# A nanobody against a strand edge and its neighbouring helix

The site on this DUF6968 domain-containing protein from Lysobacter poses a problem in mixed chemistry. A strand offers backbone hydrogen bonds, while the helix beside it presents both apolar and charged side chains, and a binder must compensate for the water it displaces from each. All structures and binding outcomes here are model predictions, not measurements.

Target sequence: MWLAERRLRRVAADGSVATVRVRIGQPRTHRDDCVCAVELDSGSGPASRHEIHGVDAWQAIVLAMGFARAMLQAQLRQGHRLLWPDDDEPYALDDLFPSAK

Starting nanobody: EVQLVESGGGVVQPGGSLRLSCAASGFTFDLDPMYWYRQAAGIERELIAYIESESQTYYVDSVKGRFTISRDNSENTMYLQMNSLRAEDTGLYYCARAKEGVQYGSPKASHMDHWGQGTLVTVSS

Computed backbone of the complex, before any changes:
Amino acid sequence: MWLAERRLRRVAADGSVATVRVRIGQPRTHRDDCVCAVELDSGSGPASRHEIHGVDAWQAIVLAMGFARAMLQAQLRQGHRLLWPDDDEPYALDDLFPSAK
Amino acid sequence: EVQLVESGGGVVQPGGSLRLSCAASGFTFDLDPMYWYRQAAGIERELIAYIESESQTYYVDSVKGRFTISRDNSENTMYLQMNSLRAEDTGLYYCARAKEGVQYGSPKASHMDHWGQGTLVTVSS
């Protein structure tokens, strides 16, 4: 079950375009902690999936959001551009993942 | 097969510096968090620092400001720069990682799936 999803357009250096979906899973209680999944799905293969453990649901969600940001930043470091789905304006990751502290 | 190999340990005077390396193979290095632990004689392994995929770092209070962790994904190597070394820093230093695709907000030694063999750091007069 997904808690949230962000859709973006990814433009590679060679000009190819893909729709990218980043998903945050509903936190699940684990025996001694809580687990929140993070997936990046570009539609052209298996989604990249990671499981983020926190001491409770709150921490698991916070850490999962941070990891989602890391996955998108890795795309930028590979030379991809990330755009809003219906807009050619690039966005800054800090606008999507503002730091509270 | 995942392999972790530490190097750079040695004997150093108090106040001195050492740089440890952890050469890694057998997994996707740039997305997996990597951890440094140390073990003094008769004591459990303790977490001292870790680095996440975006070069976000964590340090325990006893080493904060003195140790700097870094990673070079092109060489599949993690580093620990240790400055202002103290006698209590003496011990075996291990690099470690959890299962691929898994991160822990409060990492424990029991969460680690792979360990290196350790490199000895001795801080003595």

Numbering is sequential along each chain and follows no antibody scheme. Each mutant is made from and compared with the reference, the best design so far.

## CDR3 along the target's strand

The first mutation, G101F, replaces a binder glycine whose backbone hydrogen-bonds to that of target E51. Predicted binding is weaker, and the model cannot place the mutant reliably. The loop may need glycine's small size or flexibility here.

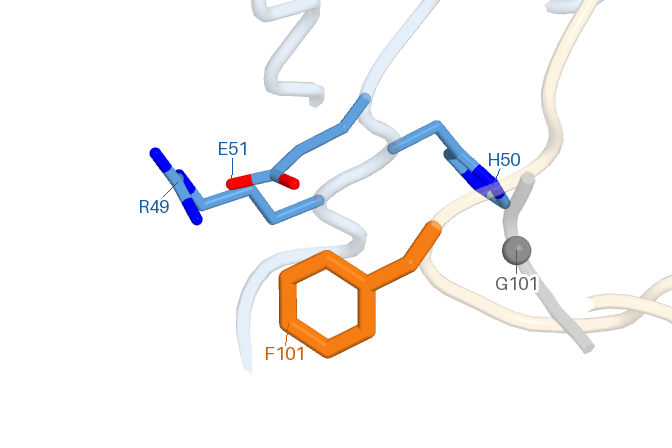
G101F beside target R49, H50 and E51, with the old residue gray, the new one orange and the target blue. In every panel, a dashed line is a polar contact in that particular model; the discussion ignores those that don't recur across predictions.

G105N alters another glycine, this one paired with the backbone of target H53. The mutant underperforms in silico. No dependable binding geometry emerges, perhaps because a side chain crowds the end of the paired segment.

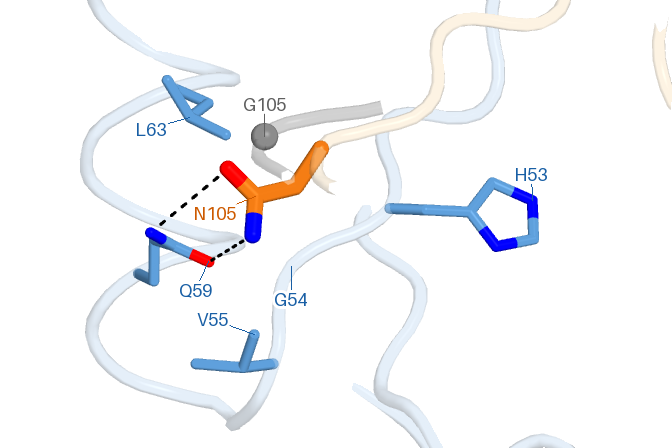
G105N with target H53, V55, Q59 and L63.

Y104H exchanges the binder tyrosine lying against target H53 for a smaller, more polar ring. The result is inferior by the score. Its placement is uncertain, though histidine plausibly covers H53 less well.

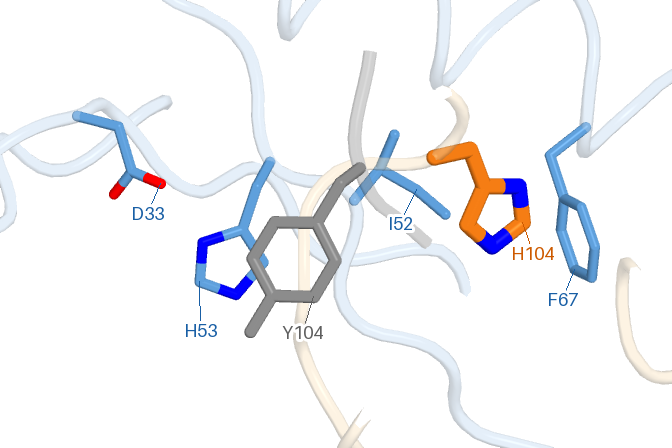
Y104H, laid onto the reference's pose, with target D33, I52, H53 and F67.

K99R, V102I and M112F change more peripheral positions: binder V102 grazes target E51 and H53, and the other two make no lasting contact. This mutant is less likely to bind, by the model. It has no well-defined pose, and the contacts do not explain the loss.

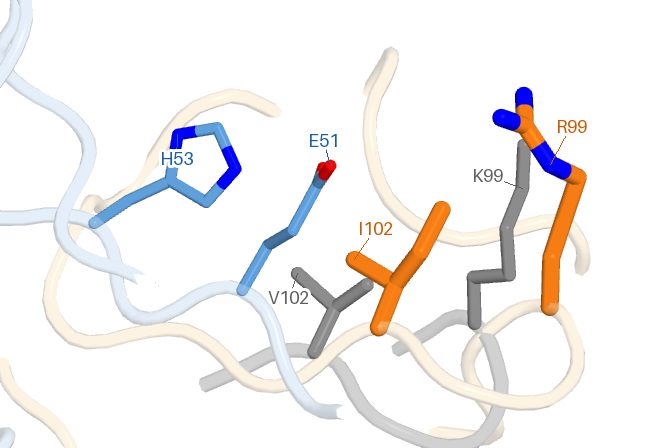
V102I and K99R near target E51 and H53.

E54Q, G101K and Q103R come together. Binder E54 skims target R77, G101 pairs with target E51, and Q103 bonds to the backbone of target E51 and H53 while resting on I52 and F67. The combination is predicted to be damaging, so the starting design remains the reference. The complex is poorly defined; losing the glycine or bringing charge to an apolar patch could each be responsible.

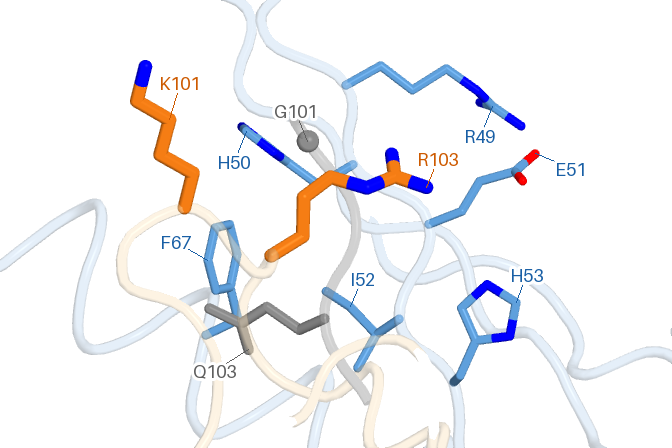
Q103R and G101K with target R49 through H53 and F67.

Q103F, alone, replaces that same glutamine over target I52 and F67. Predicted binding is far stronger, and the mutant becomes the reference. F103 keeps the backbone bonds and lies against target I52 and L63, while binder E52 now reaches target F67. An apolar ring probably suits the hydrophobic seam between strand and helix better than an amide, which is costly to strip of water.

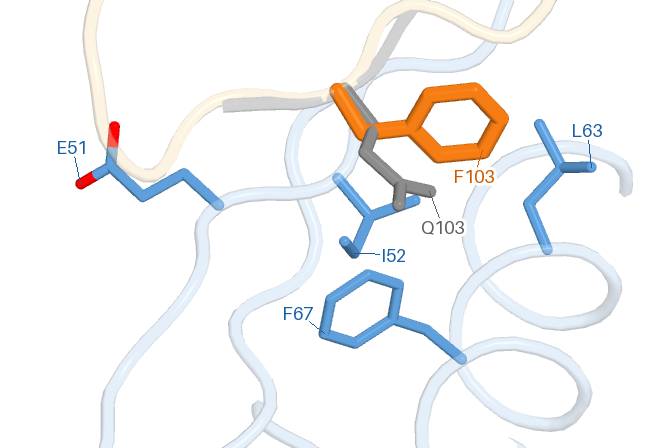
Q103F among target E51, I52, L63 and F67.

S55K, F103Y and S106A alter that ring on target I52 and L63, along with two serines: binder S55 hydrogen-bonds to target Q73, and S106 to target Q59. The mutant is far inferior by the score. The model finds no convincing arrangement. A buried tyrosine hydroxyl or the lost serine bonds might explain this, but the effects cannot be separated.

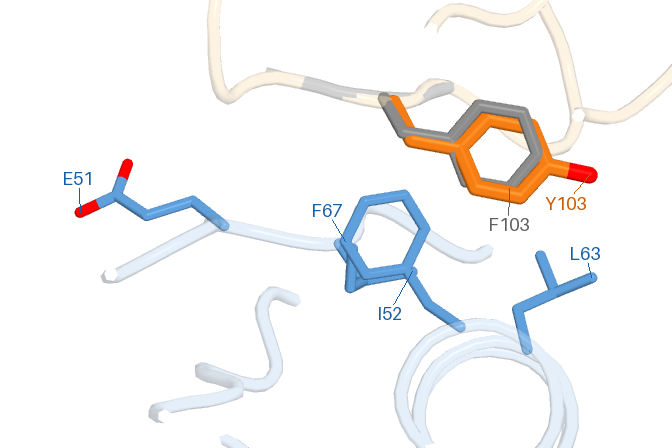
F103Y among target E51, I52, L63 and F67.

## CDR2 against the helix

S53D, Q56F and V102S replace binder residues that respectively brush target A70, rest on G66, and graze E51 and H53. The mutant underperforms in silico. Yet D53 forms a salt bridge with target R77, F56 meets target L63, and binder S55 hydrogen-bonds to target R69, while S102 stays marginal. These contacts leave the loss unexplained, and show that an added salt bridge is no guarantee of a better design.

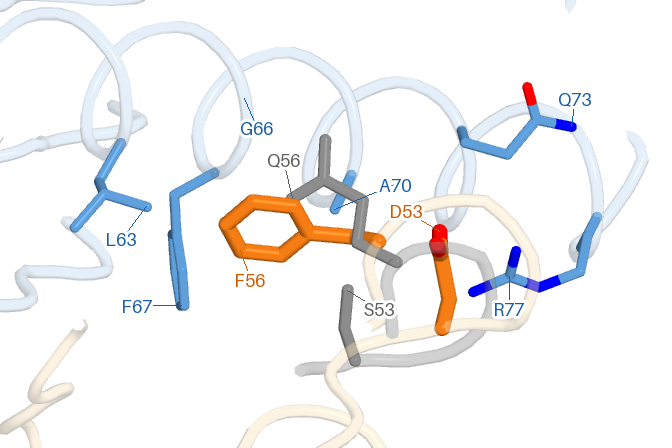
Q56F and S53D with target helix residues including L63, G66, A70 and R77.

Q56F by itself replaces the glutamine on target G66. It is predicted to be tolerated, with about the same standing, and the reference is unchanged. The ring spreads over target L63, G66 and F67, but this wider coverage apparently brings no net gain here.

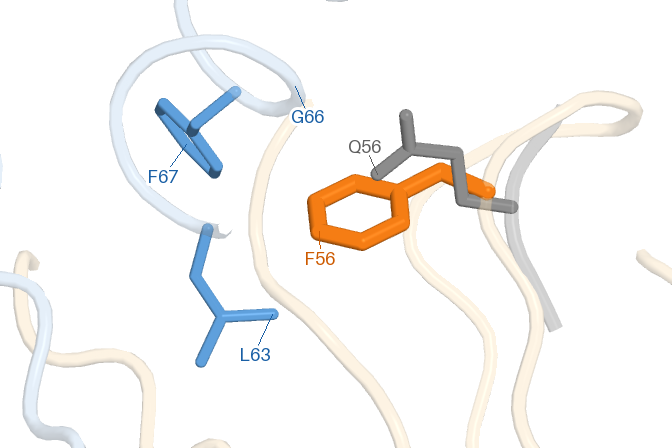
Q56F with target L63, G66 and F67.

The next mutant combines E52L, Q56F and V102I. Binder E52 lies against target F67, Q56 against target G66, and V102 at the fringe of target E51 and H53. It outperforms the reference in silico by a wide margin, and all three mutations are carried forward.

L52 now contacts target F67 and A70, F56 covers target L63 and G66, and I102 remains peripheral. Binder L31 also gains target A70 and M71, and F103 gains target F67. Removing a carboxylate from this apolar face is a plausible cause, since Q56F alone changes little, but neither E52L nor V102I is isolated and the three may cooperate.

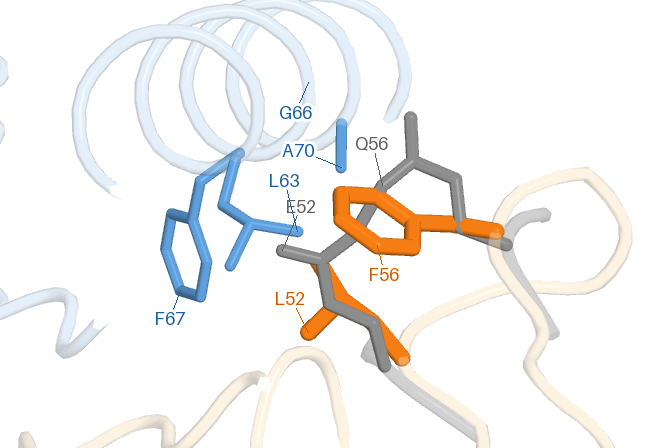
E52L and Q56F with target L63, G66, F67 and A70.

## CDR1, the central seam and the CDR3 flanks

L31K, S55R and Y104S span all three loops. Binder L31 sits on target A70 and M71, S55 now only skirts target R69 and Q73, and Y104 leans on target H53. The mutant is far less likely to bind, by the model. It cannot be placed with confidence, possibly because charge meets an apolar patch while an aromatic contact disappears.

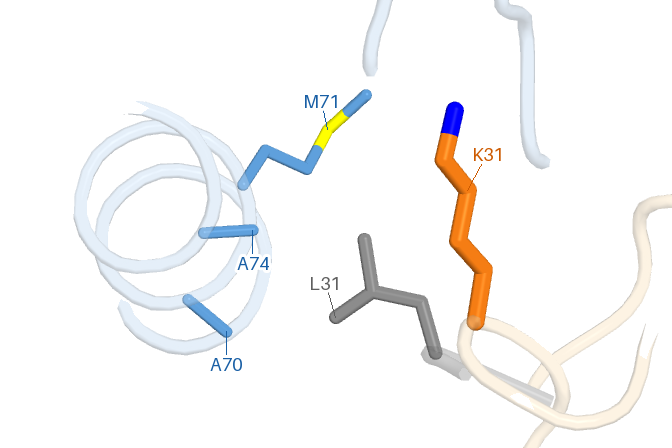
L31K near target A70, M71 and A74.

F56I, F103L and S106D replace the binder's ring on target L63 and G66, its ring on target I52, L63 and F67, and its serine bonded to target Q59. Predicted binding is much weaker. Backbone pairing at L103 survives, but neither I56 nor L103 reaches target L63. D106 rests on target V55 without the Q59 bond, and binder K108 loses its salt bridge to target D32. Poorer filling and lost polar contacts may both contribute.

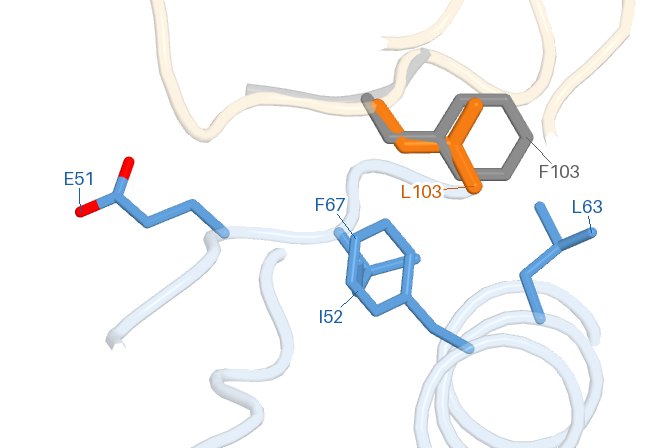
F103L among target E51, I52, L63 and F67.

S106G removes just the side chain that bonds to target Q59. The mutation is predicted to be damaging. Glycine makes only glancing contact with target H53, V55 and Q59, suggesting that serine contributes through its hydroxyl, or by restraining the loop.

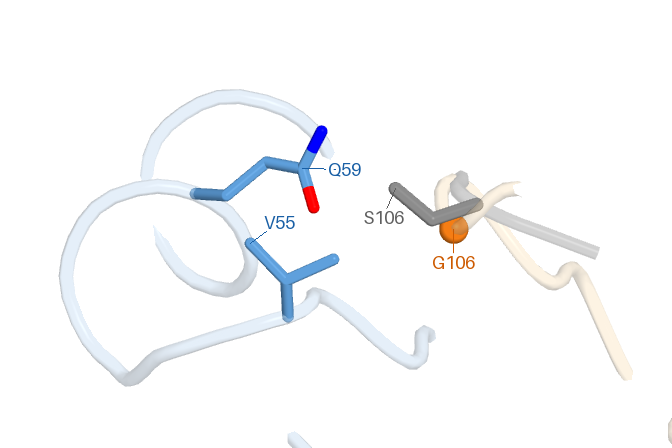
S106G beside target V55 and Q59.

L31F, I102N and Y104S change the binder's leucine on target A70 and M71, its isoleucine grazing target E51 and H53, and its tyrosine on H53. The mutant underperforms badly in silico. With no reliable complex to inspect, crowding by F31 and loss of the tyrosine ring are only candidate causes.

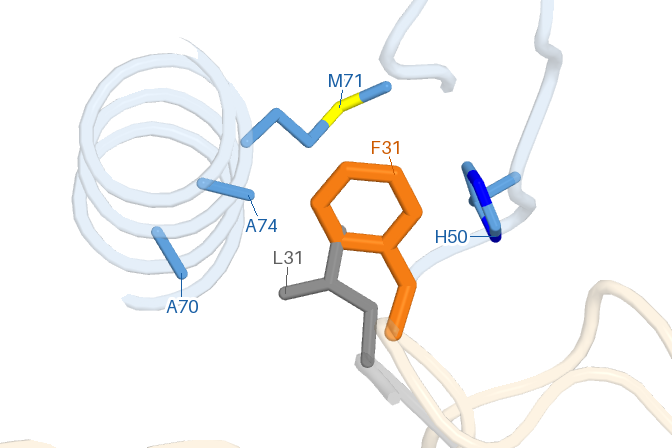
L31F with target H50, A70, M71 and A74.

T57I, K99R and I102T affect two binder residues without persistent contacts and the isoleucine bordering target E51 and H53. Predicted binding is essentially unchanged, and the reference stays. R99 forms a salt bridge with target E51, I57 makes no stable contact, and T102 remains marginal. Competition from water may leave the new ion pair worth little.

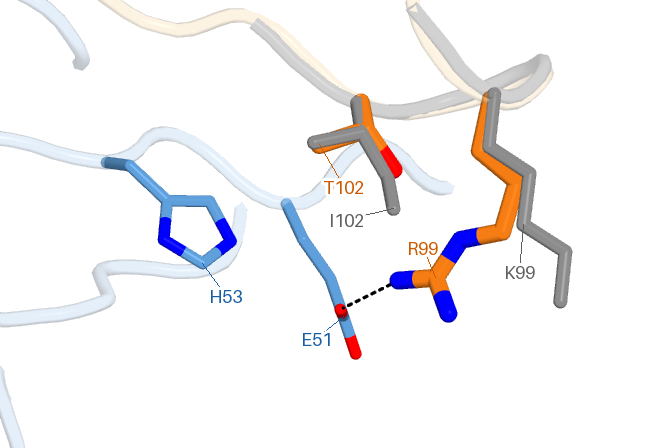
I102T and K99R near target E51 and H53.

G101A, Y104N and S106I replace the binder's glycine paired with target E51, its tyrosine on target H53 and its serine bonded to target Q59. Together they are predicted to be severely damaging. The model settles on no trustworthy pose, perhaps because several supports of CDR3 are disturbed at once.

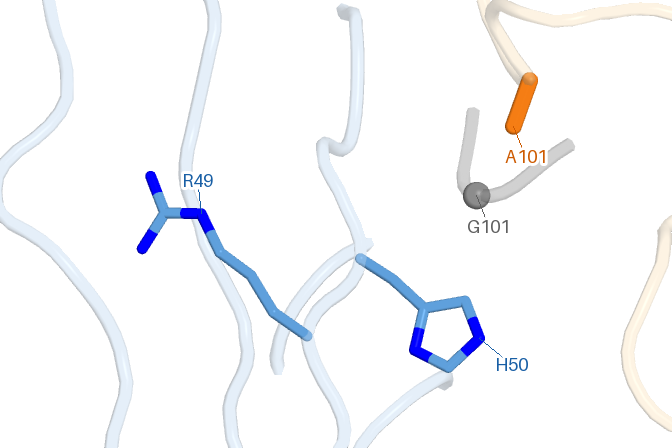
G101A, laid onto the reference's pose, with target R49 and H50.

## The interface as a whole

The best design of the series carries E52L, Q56F, V102I and Q103F. It is far superior to the start by the score, and its interface is confidently modelled.

Final nanobody: EVQLVESGGGVVQPGGSLRLSCAASGFTFDLDPMYWYRQAAGIERELIAYILSESFTYYVDSVKGRFTISRDNSENTMYLQMNSLRAEDTGLYYCARAKEGIFYGSPKASHMDHWGQGTLVTVSS

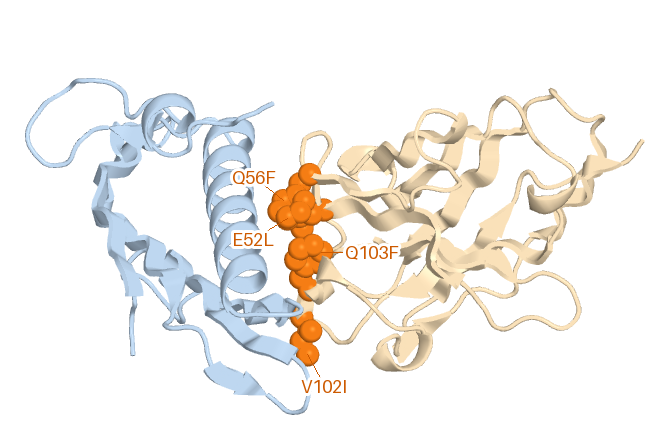
The final complex, with the target pale blue, the binder pale orange and side chains that differ from the start as orange spheres.

The predictions favor a CDR3 that pairs with the backbone of target E51 and H53 through binder positions 101, 103 and 105. Glycine is preferred at 101 and 105, and tyrosine at 104. The clearest single gain comes from phenylalanine at 103, bridging target I52, L63 and F67.

Against the helix, they favor apolar side chains: binder L31, L52 and F56 together cover the face from target L63 to M71, although their individual shares are unresolved. Polar contacts frame this surface, with binder S106 bonded to target Q59, and untested salt bridges from binder D30 to target R77 and from binder K108 to target D32.

The predictions argue against enlarging the two glycines, shrinking Y104 or removing the hydroxyl at 106. On the less direct evidence of combined mutations, they also disfavor replacing L31 or F103. Extra salt bridges at the rim come with no predicted gain in the mutants that form them. What the model rewards is close apolar packing beside intact backbone pairing.